Scientist: A phenylalanine on one helix of our target, a FlgN family protein from Lachnoclostridium, sits in a hydrophobic patch edged with charges. How does the starting minibinder meet it?

The target is MEKNETIKTYLCALIISLEKKEQVLIKLISITKKQKIALEAQPPNLEEFKLEVSNKEVLIKEINELDIQFESLFHKVKAYVPDVATDYALEIKKMQEMVPRVVELGVTLRGLEQQNKMKLELISTTRAKEVVNVKKSSKSVAECYRAIHNLKDNKTWLDQKK

The starting binder is MFLEKLREIRELFREGREAGDEELKREAYELFEELFKRADPMARYAYELIIALTAGDDGEEFEEKLERMFEVAEKHEEEFDEILEED

Folding the sequences together gives this model.
């Protein structure tokens, strides 16, 4: 019973992390769409594009922190999993509904960022000096978002499944 | 192609279910987790945890997860294929 209460507490924390990530991704998508509109303007509005970069950096740092926290919580739950029964049906169902949404939001954002990167590269053939500064800022934000959290070897728990 | 890898996972899992072959089912789970660790760090851990918490099922929930991910991958095929190429 106490072990079940601890596991449910960790599962609820994992679900909260997923909810937070979903909300941050929705905000990032909204901002990235504003940037897309700025780049599609005639002439391209690089000042409007730049205004959003710092807002995106804050949100991307939040995602990276959520990913790190999620991994930490996952490893705590993983230590108990071999003892686990079917008592977690509600938590499992909640995560099953949320994970596809978070994945889809992430790839949606990735697609928008790639479109903006390609548009900036096109613009660079005519305004190289100013565009280089904007591309550096945008690339830094995109790289922070793509921070693949710790692929520190998960072989031990994969081997456990063998 | 991301979708092709998902199809291979689904066929492997179905083969394991029909044959009662736990090694094939486990291999399908591992391939699924490997595939999604590239897409999203939380998704990778969440799916592993879901699979571990439903161990002992006949695998119906895993097939539901696959079908939901097929829907997402079909909608975003180009982005998912790019994820496979980014190492």
């Amino acid at each position: 019973m106490e072990k079940n209460e601890t596991i449910k507490t960790y599962l609820c924390a994992l679900i909260i992390s997923l909810e937070k990530k979903e909300q941050v991704l929705i905000k990032l998508i909204s901002i990235t769409k504003k940037q897309k509109i700025a780049l599609e303007a005639q002439p391209p509005n690089l000042e409007e594009f730049k205004l959003e970069v710092s807002n995106k950096e804050v949100l991307i740092k939040e995602i990276n922190e959520l990913d790190i926290q999620f991994e930490s919580l996952f490893h705590k739950v993983k230590a108990y999993v071999p003892d686990v029964a079917t008592d977690y049906a509600l938590e499992i169902k909640k995560m099953q509904e949320m994970v596809p949404r978070v994945v889809e939001l992430g790839v949606t954002l990735r697609g928008l960022e790639q479109q903006n990167k390609m548009k900036l590269e096109l613009i660079s053939t005519t305004r190289a000096k100013e565009v280089v500064n904007v591309k550096k800022s945008s690339k830094s934000v995109a790289e922070c978002y793509r921070a693949i959290h710790n692929l520190k070897d998960n072989k031990t728990w994969l081997d456990q499944k063998k | 192609m991301f979708l092709e890898k998902l199809r291979e996972i689904r066929e492997l899992f179905r083969e394991g279910r029909e044959a009662g072959d736990e090694e094939l089912k486990r291999e399908a789970y591992e391939l699924f987790e490997e595939l999604f660790k590239r897409a999203d760090p939380m998704a990778r851990y969440a799916y592993e945890l879901i699979i571990a918490l439903t161990a002992g099922d006949d695998g119906e929930e895993f097939e539901e997860k696959l079908e939901r991910m097929f829907e997402v991958a079909e909608k975003h095929e180009e982005e998912f294929d790019e994820i496979l190429e980014e190492d």

Colleague: Nothing here is measured in a lab; structures and effects alike are computed. That residue is target Phe70, covered by Met42, Tyr45 and Ala46 of binder helix 3. Binder helix 4 runs along the target from Pro100 to Gly111. Each design makes substitutions in the best binder so far, the baseline, and is compared with it.

Scientist: Do p.Glu61Ser, p.Arg68Lys and p.Met69Gln together make this a weaker binder?

Colleague: No, a stronger one is predicted, and it becomes the baseline. On helix 4, Ser61 drops glutamate's faint contact with target Ile92 and Gln96. Lys68 settles against target Pro100, which arginine only grazes, while Gln69 keeps methionine's contacts with target Pro100 and Val103. The binder also shifts, and no single substitution can take the credit.

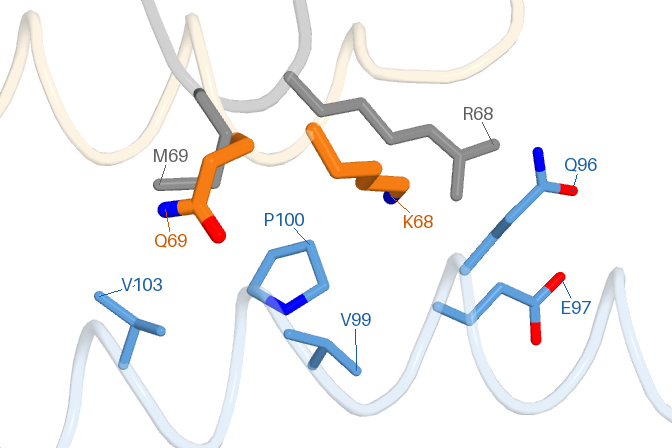
Binder p.Met69Gln and p.Arg68Lys near target Pro100 and Val103, with old side chains gray, new ones orange and target residues blue. These views use one predicted model apiece and draw its polar contacts as dashes; the text counts only contacts that most of the models share.

Scientist: Would a design with p.Met42Thr, p.Tyr45Met and p.Val72Asn be a stronger or weaker candidate?

Colleague: Far weaker, the prediction suggests, with no reliable placement. In the baseline, binder Met42 nestles among target Leu18, Leu66 and Phe70, Tyr45 meets target Phe70 and Phe74 and hydrogen-bonds to Glu71, and Val72 touches target Pro100 and Glu104. Losing that hydrophobic cover probably hurts, though the effects can't be separated.

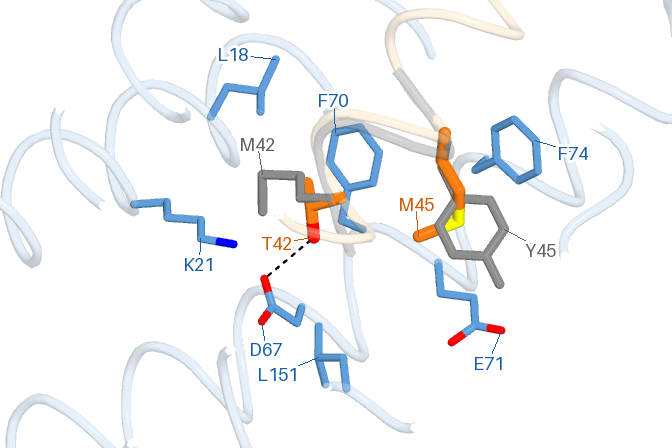
Binder p.Met42Thr and p.Tyr45Met near target Leu18, Phe70, Glu71 and Phe74.

Scientist: What does p.Glu48Asp do to affinity?

Colleague: It reduces predicted affinity. Either acid on helix 3 lies against target Phe74 and forms a salt bridge with Lys78, so the contacts don't explain the drop. Perhaps the shorter aspartate reaches less comfortably.

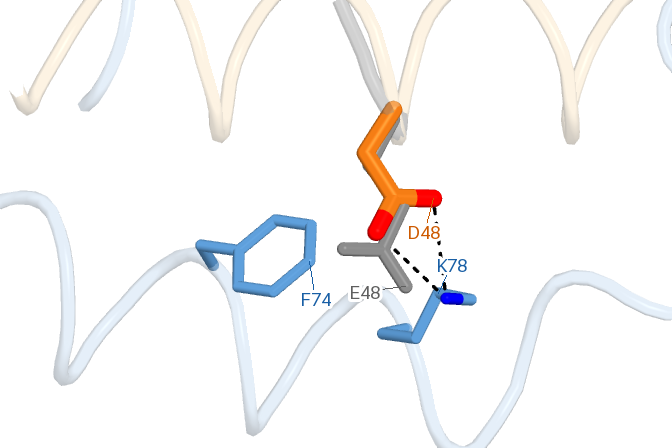
Binder p.Glu48Asp beside target Phe74 and Lys78.

Scientist: Does p.Leu31Val weaken binding?

Colleague: No, predicted binding is about unchanged, so the baseline keeps leucine. Neither side chain at this helix 2 position has a lasting target contact. Elsewhere, target Arg110 trades its salt bridge with binder Glu86 for a backbone hydrogen bond involving binder Arg38.

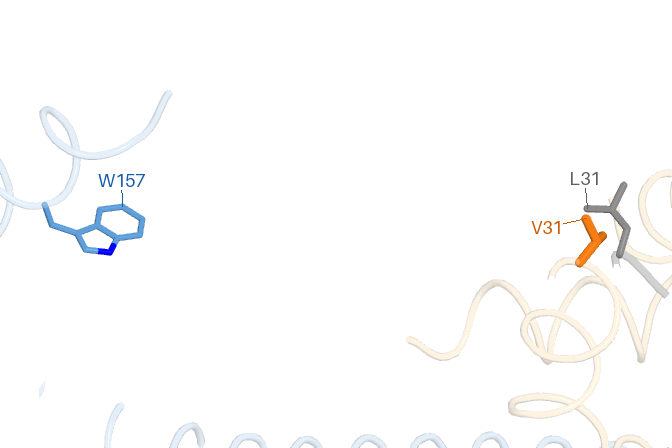
Binder p.Leu31Val, shown with target Trp157.

Scientist: Would p.Asp40Glu, p.Tyr45Arg and p.Glu48Val give a stronger or weaker candidate?

Colleague: A much weaker one is expected, with an uncertain binding position. In the baseline, the binder's loop residue Asp40 pairs with target Lys21, Tyr45 covers target Phe70 and Phe74, and Glu48 pairs with target Lys78. Valine cannot form a salt bridge, and arginine replaces an aromatic ring with a charge, but any of these substitutions could be responsible.

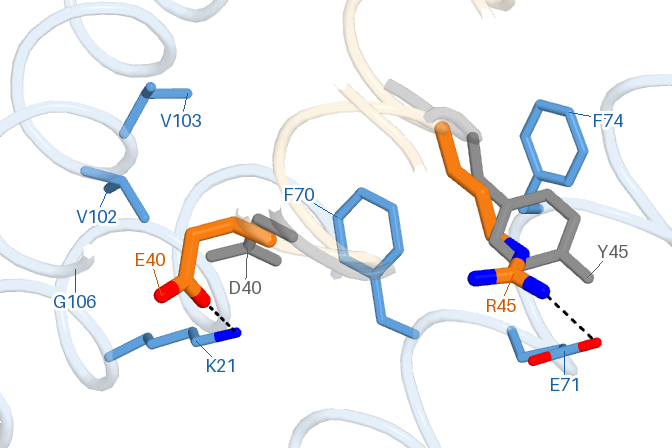
Binder p.Tyr45Arg and p.Asp40Glu near target Lys21, Phe70, Glu71 and Phe74.

Scientist: How does p.Thr54Ile affect affinity?

Colleague: Modelled affinity falls sharply. Both residues touch target Ile92 from helix 3, but the binder shifts and its Pro41 leaves target His149. The bulkier isoleucine may not fit the original arrangement, even beside a hydrophobic partner.

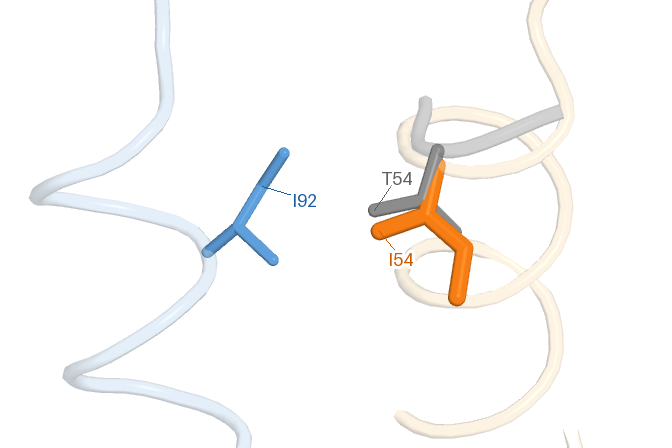
Binder p.Thr54Ile beside target Ile92.

Scientist: Does p.Ile9Tyr make the binder weaker?

Colleague: Yes, far weaker in the prediction, with no dependable bound arrangement. Ile9, on binder helix 1, has no persistent target contact, so the interface offers no explanation. A large tyrosine might disturb the binder's own fold.

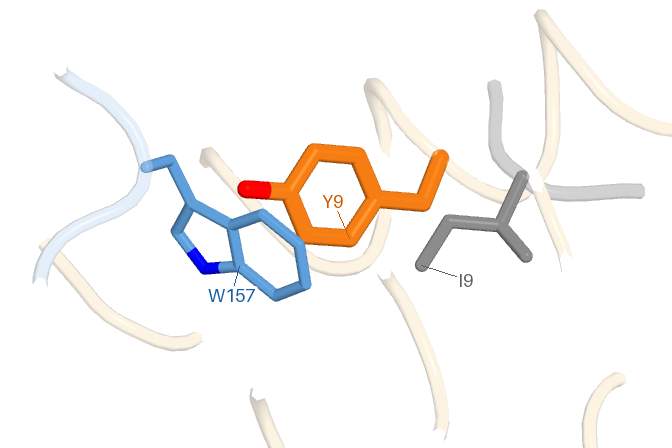
Binder p.Ile9Tyr laid onto the baseline's pose, with target Trp157.

Scientist: Would p.Ile83Gln be a stronger or weaker candidate?

Colleague: Much weaker, by prediction, and its placement is unclear. In the baseline, Ile83 on helix 4 rests against target Arg110. Arginine has a hydrocarbon stem beneath its charged tip, which plausibly suits isoleucine better than polar glutamine.

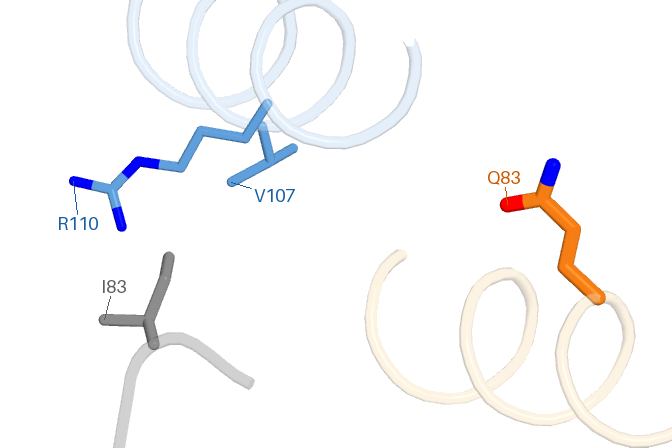
Binder p.Ile83Gln laid onto the baseline's pose, near target Val107 and Arg110.

Scientist: What does p.Phe80Leu do to affinity?

Colleague: It greatly reduces computed affinity and leaves no trustworthy complex. Binder Phe80 lies across target Val103 and Val107, a helical turn apart. Leucine is hydrophobic too, but may be too small to replace the ring.

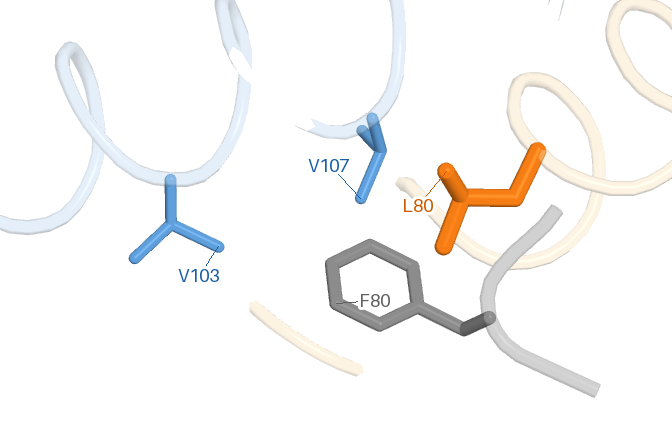
Binder p.Phe80Leu laid onto the baseline's pose, beside target Val103 and Val107.

Scientist: Do p.Phe32Trp, p.Tyr47Arg and p.Leu84Glu weaken binding?

Colleague: Yes, predicted binding is far weaker. Binder position 32, on helix 2, still has no stable target contact, Arg47 touches target Val99 as tyrosine does, and Glu84 newly grazes target Gln115. The binder moves, losing Lys68's contact with target Pro100 and His76's hydrogen bond to target Glu104. Charge beside a valine or disturbed internal packing could contribute, but neither is isolated.

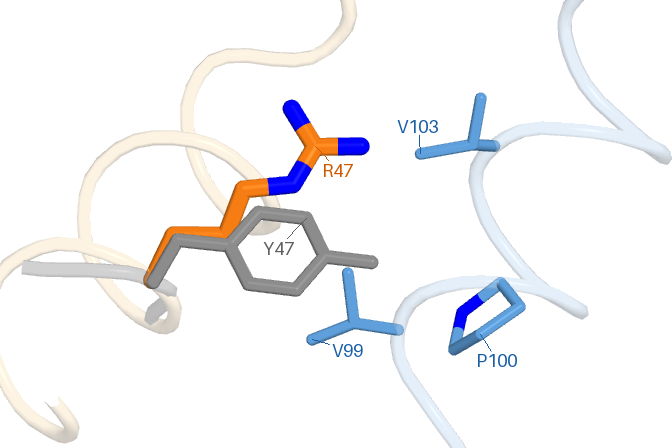
Binder p.Tyr47Arg near target Val99, Pro100 and Val103.

Scientist: Would p.Ile50Leu be stronger or weaker?

Colleague: Stronger, the prediction suggests, and it becomes the baseline. Leucine on helix 3 keeps isoleucine's contacts with target Ile92, Met95 and Gln96. Binder Ser61 and Lys65 gain hydrogen bonds to that glutamine, and binder Glu79 reaches target Val107. Moving the side chain's branch away from the backbone may let the helices seat better.

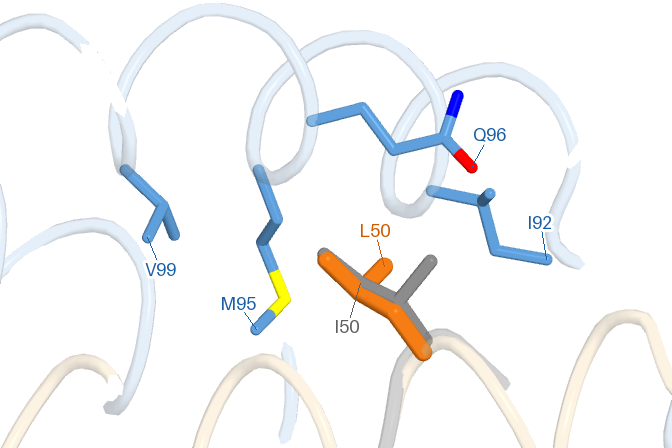
Binder p.Ile50Leu among target Ile92, Met95, Gln96 and Val99.

Scientist: On this baseline, what does p.Phe80Leu do to affinity?

Colleague: Predicted affinity again drops steeply, with no reliable placement. Binder Leu50 doesn't compensate, which supports the inference that target Val103 and Val107 favor the broad ring.

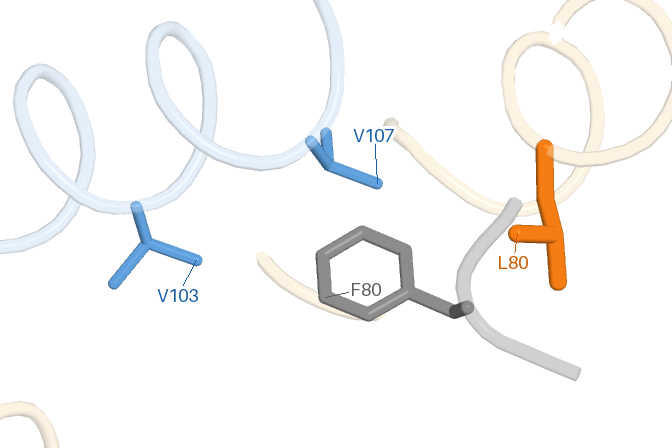
Binder p.Phe80Leu laid onto the Leu50 baseline's pose, beside target Val103 and Val107.

Scientist: Does p.Glu86Thr make it a weaker binder?

Colleague: No, modelled binding is about the same, and the baseline stays. Glu86, in the binder's terminal loop, forms a salt bridge with target Arg110, whereas threonine has no lasting contact. A charge pair at the edge may add little because water competes for both partners.

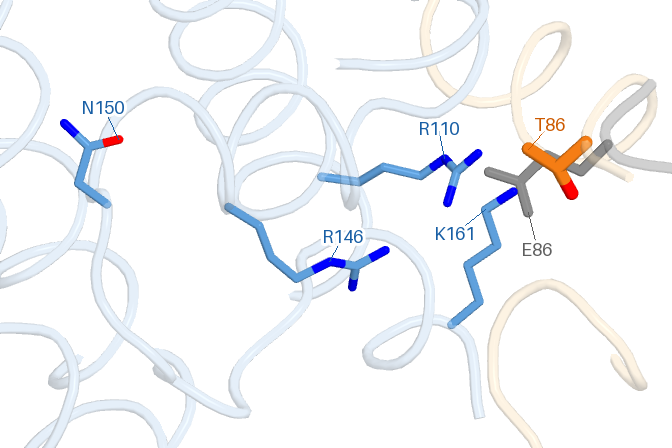
Binder p.Glu86Thr with target Arg110, Arg146, Asn150 and Lys161.

Scientist: Would p.Leu50Val be a stronger or weaker candidate?

Colleague: Far weaker, as computed. Valine still touches target Met95 and Gln96 but no longer reaches Ile92, and binder Lys65 loses its hold on target Gln96. Taken with isoleucine, this suggests that both length and branching matter here.

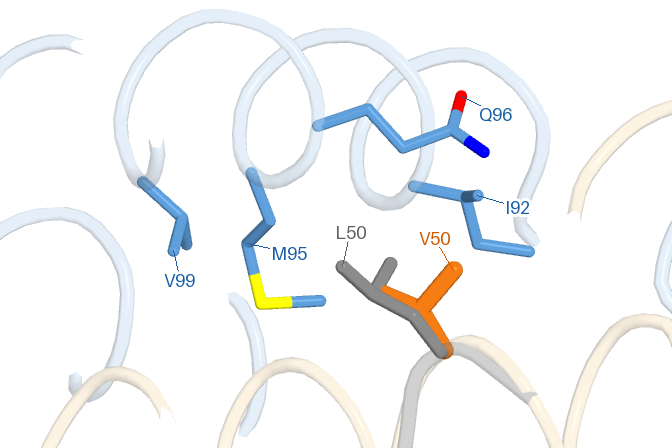
Binder p.Leu50Val near target Ile92, Met95 and Gln96.

Scientist: What does p.Lys65Met do to affinity?

Colleague: It raises predicted affinity, and this design becomes the baseline. Methionine on helix 4 still lies against target Gln96, though it gives up lysine's hydrogen bond. An uncharged chain may be cheaper to remove from water, outweighing the lost bond.

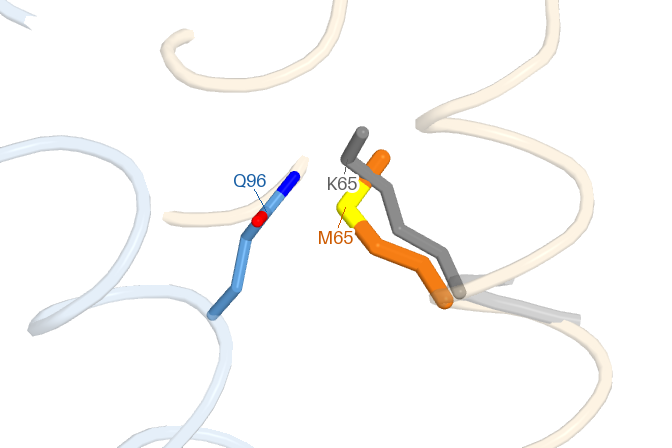
Binder p.Lys65Met beside target Gln96.

Scientist: Does p.His76Asp weaken binding?

Colleague: Yes, it's predicted to be weaker. His76 on helix 4 hydrogen-bonds to target Glu104 and touches Val107, while aspartate keeps neither contact. It is shorter, and its negative charge is probably unwelcome beside that glutamate.

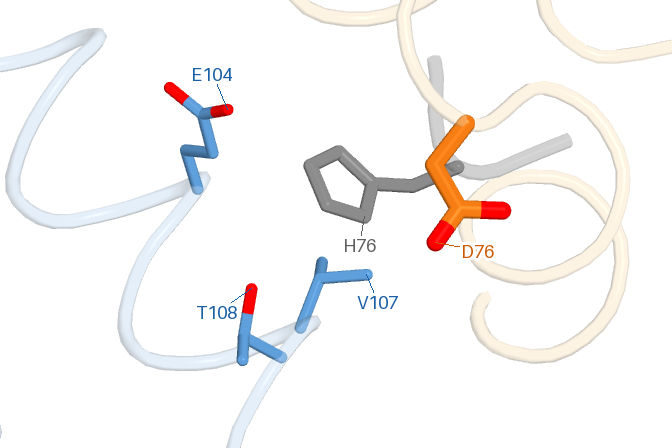
Binder p.His76Asp near target Glu104, Val107 and Thr108.

Scientist: Would p.Leu53Phe be stronger or weaker?

Colleague: Neither; it seems equivalent in the prediction, so leucine stays. From helix 3, leucine touches target Val81 and Ile92. Phenylalanine also reaches target Leu11, Val77, Ala85 and Tyr88, while binder Thr54 loses target Ile92. There is apparently room for a ring, but the wider contact brings no clear gain.

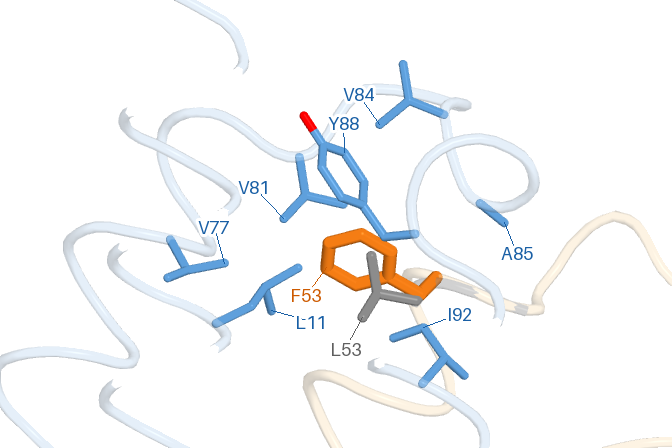
Binder p.Leu53Phe among target Leu11, Val77, Val81, Tyr88 and Ile92.

Scientist: Which design comes out best overall?

Colleague: The one carrying p.Ile50Leu, p.Glu61Ser, p.Lys65Met, p.Arg68Lys and p.Met69Gln. It is predicted to bind far better than the start, with a confidently modelled interface.

Its sequence is MFLEKLREIRELFREGREAGDEELKREAYELFEELFKRADPMARYAYELLIALTAGDDGESFEEMLEKQFEVAEKHEEEFDEILEED

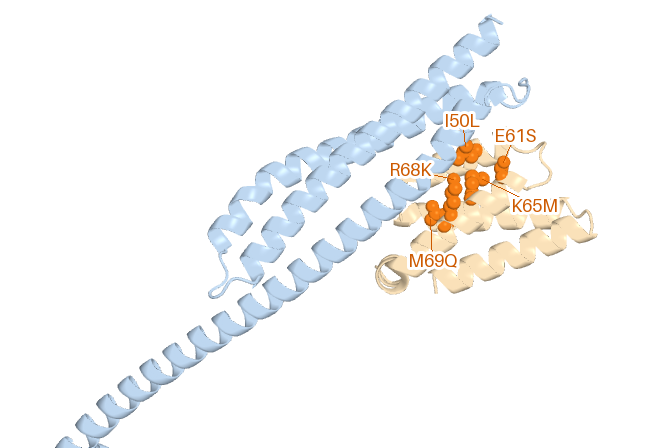
The whole final complex, with the target pale blue, the binder pale orange and side chains that differ from the start as orange spheres.

Scientist: So what does this target want from a binder?

Colleague: The predictions favor closely fitted hydrophobic side chains on two helices, bordered by polar partners. On binder helix 3, keep Met42 and Tyr45 over target Phe70, though the evidence comes only from combined substitutions. Glutamate is preferred to aspartate at 48, facing target Lys78, and leucine to isoleucine or valine at 50, facing target Ile92 and Met95. Position 53 accepts leucine or phenylalanine.

On helix 4, they favor Met65 against target Gln96, His76 beside target Glu104, Phe80 across target Val103 and Val107, and Ile83 against target Arg110. The salt bridge from binder Glu86 looks dispensable.

They argue against shrinking binder positions 50 or 80, or introducing aspartate at 76, glutamine at 83 or isoleucine at 54. Even away from the interface, added bulk can be costly, as tyrosine at 9 suggests.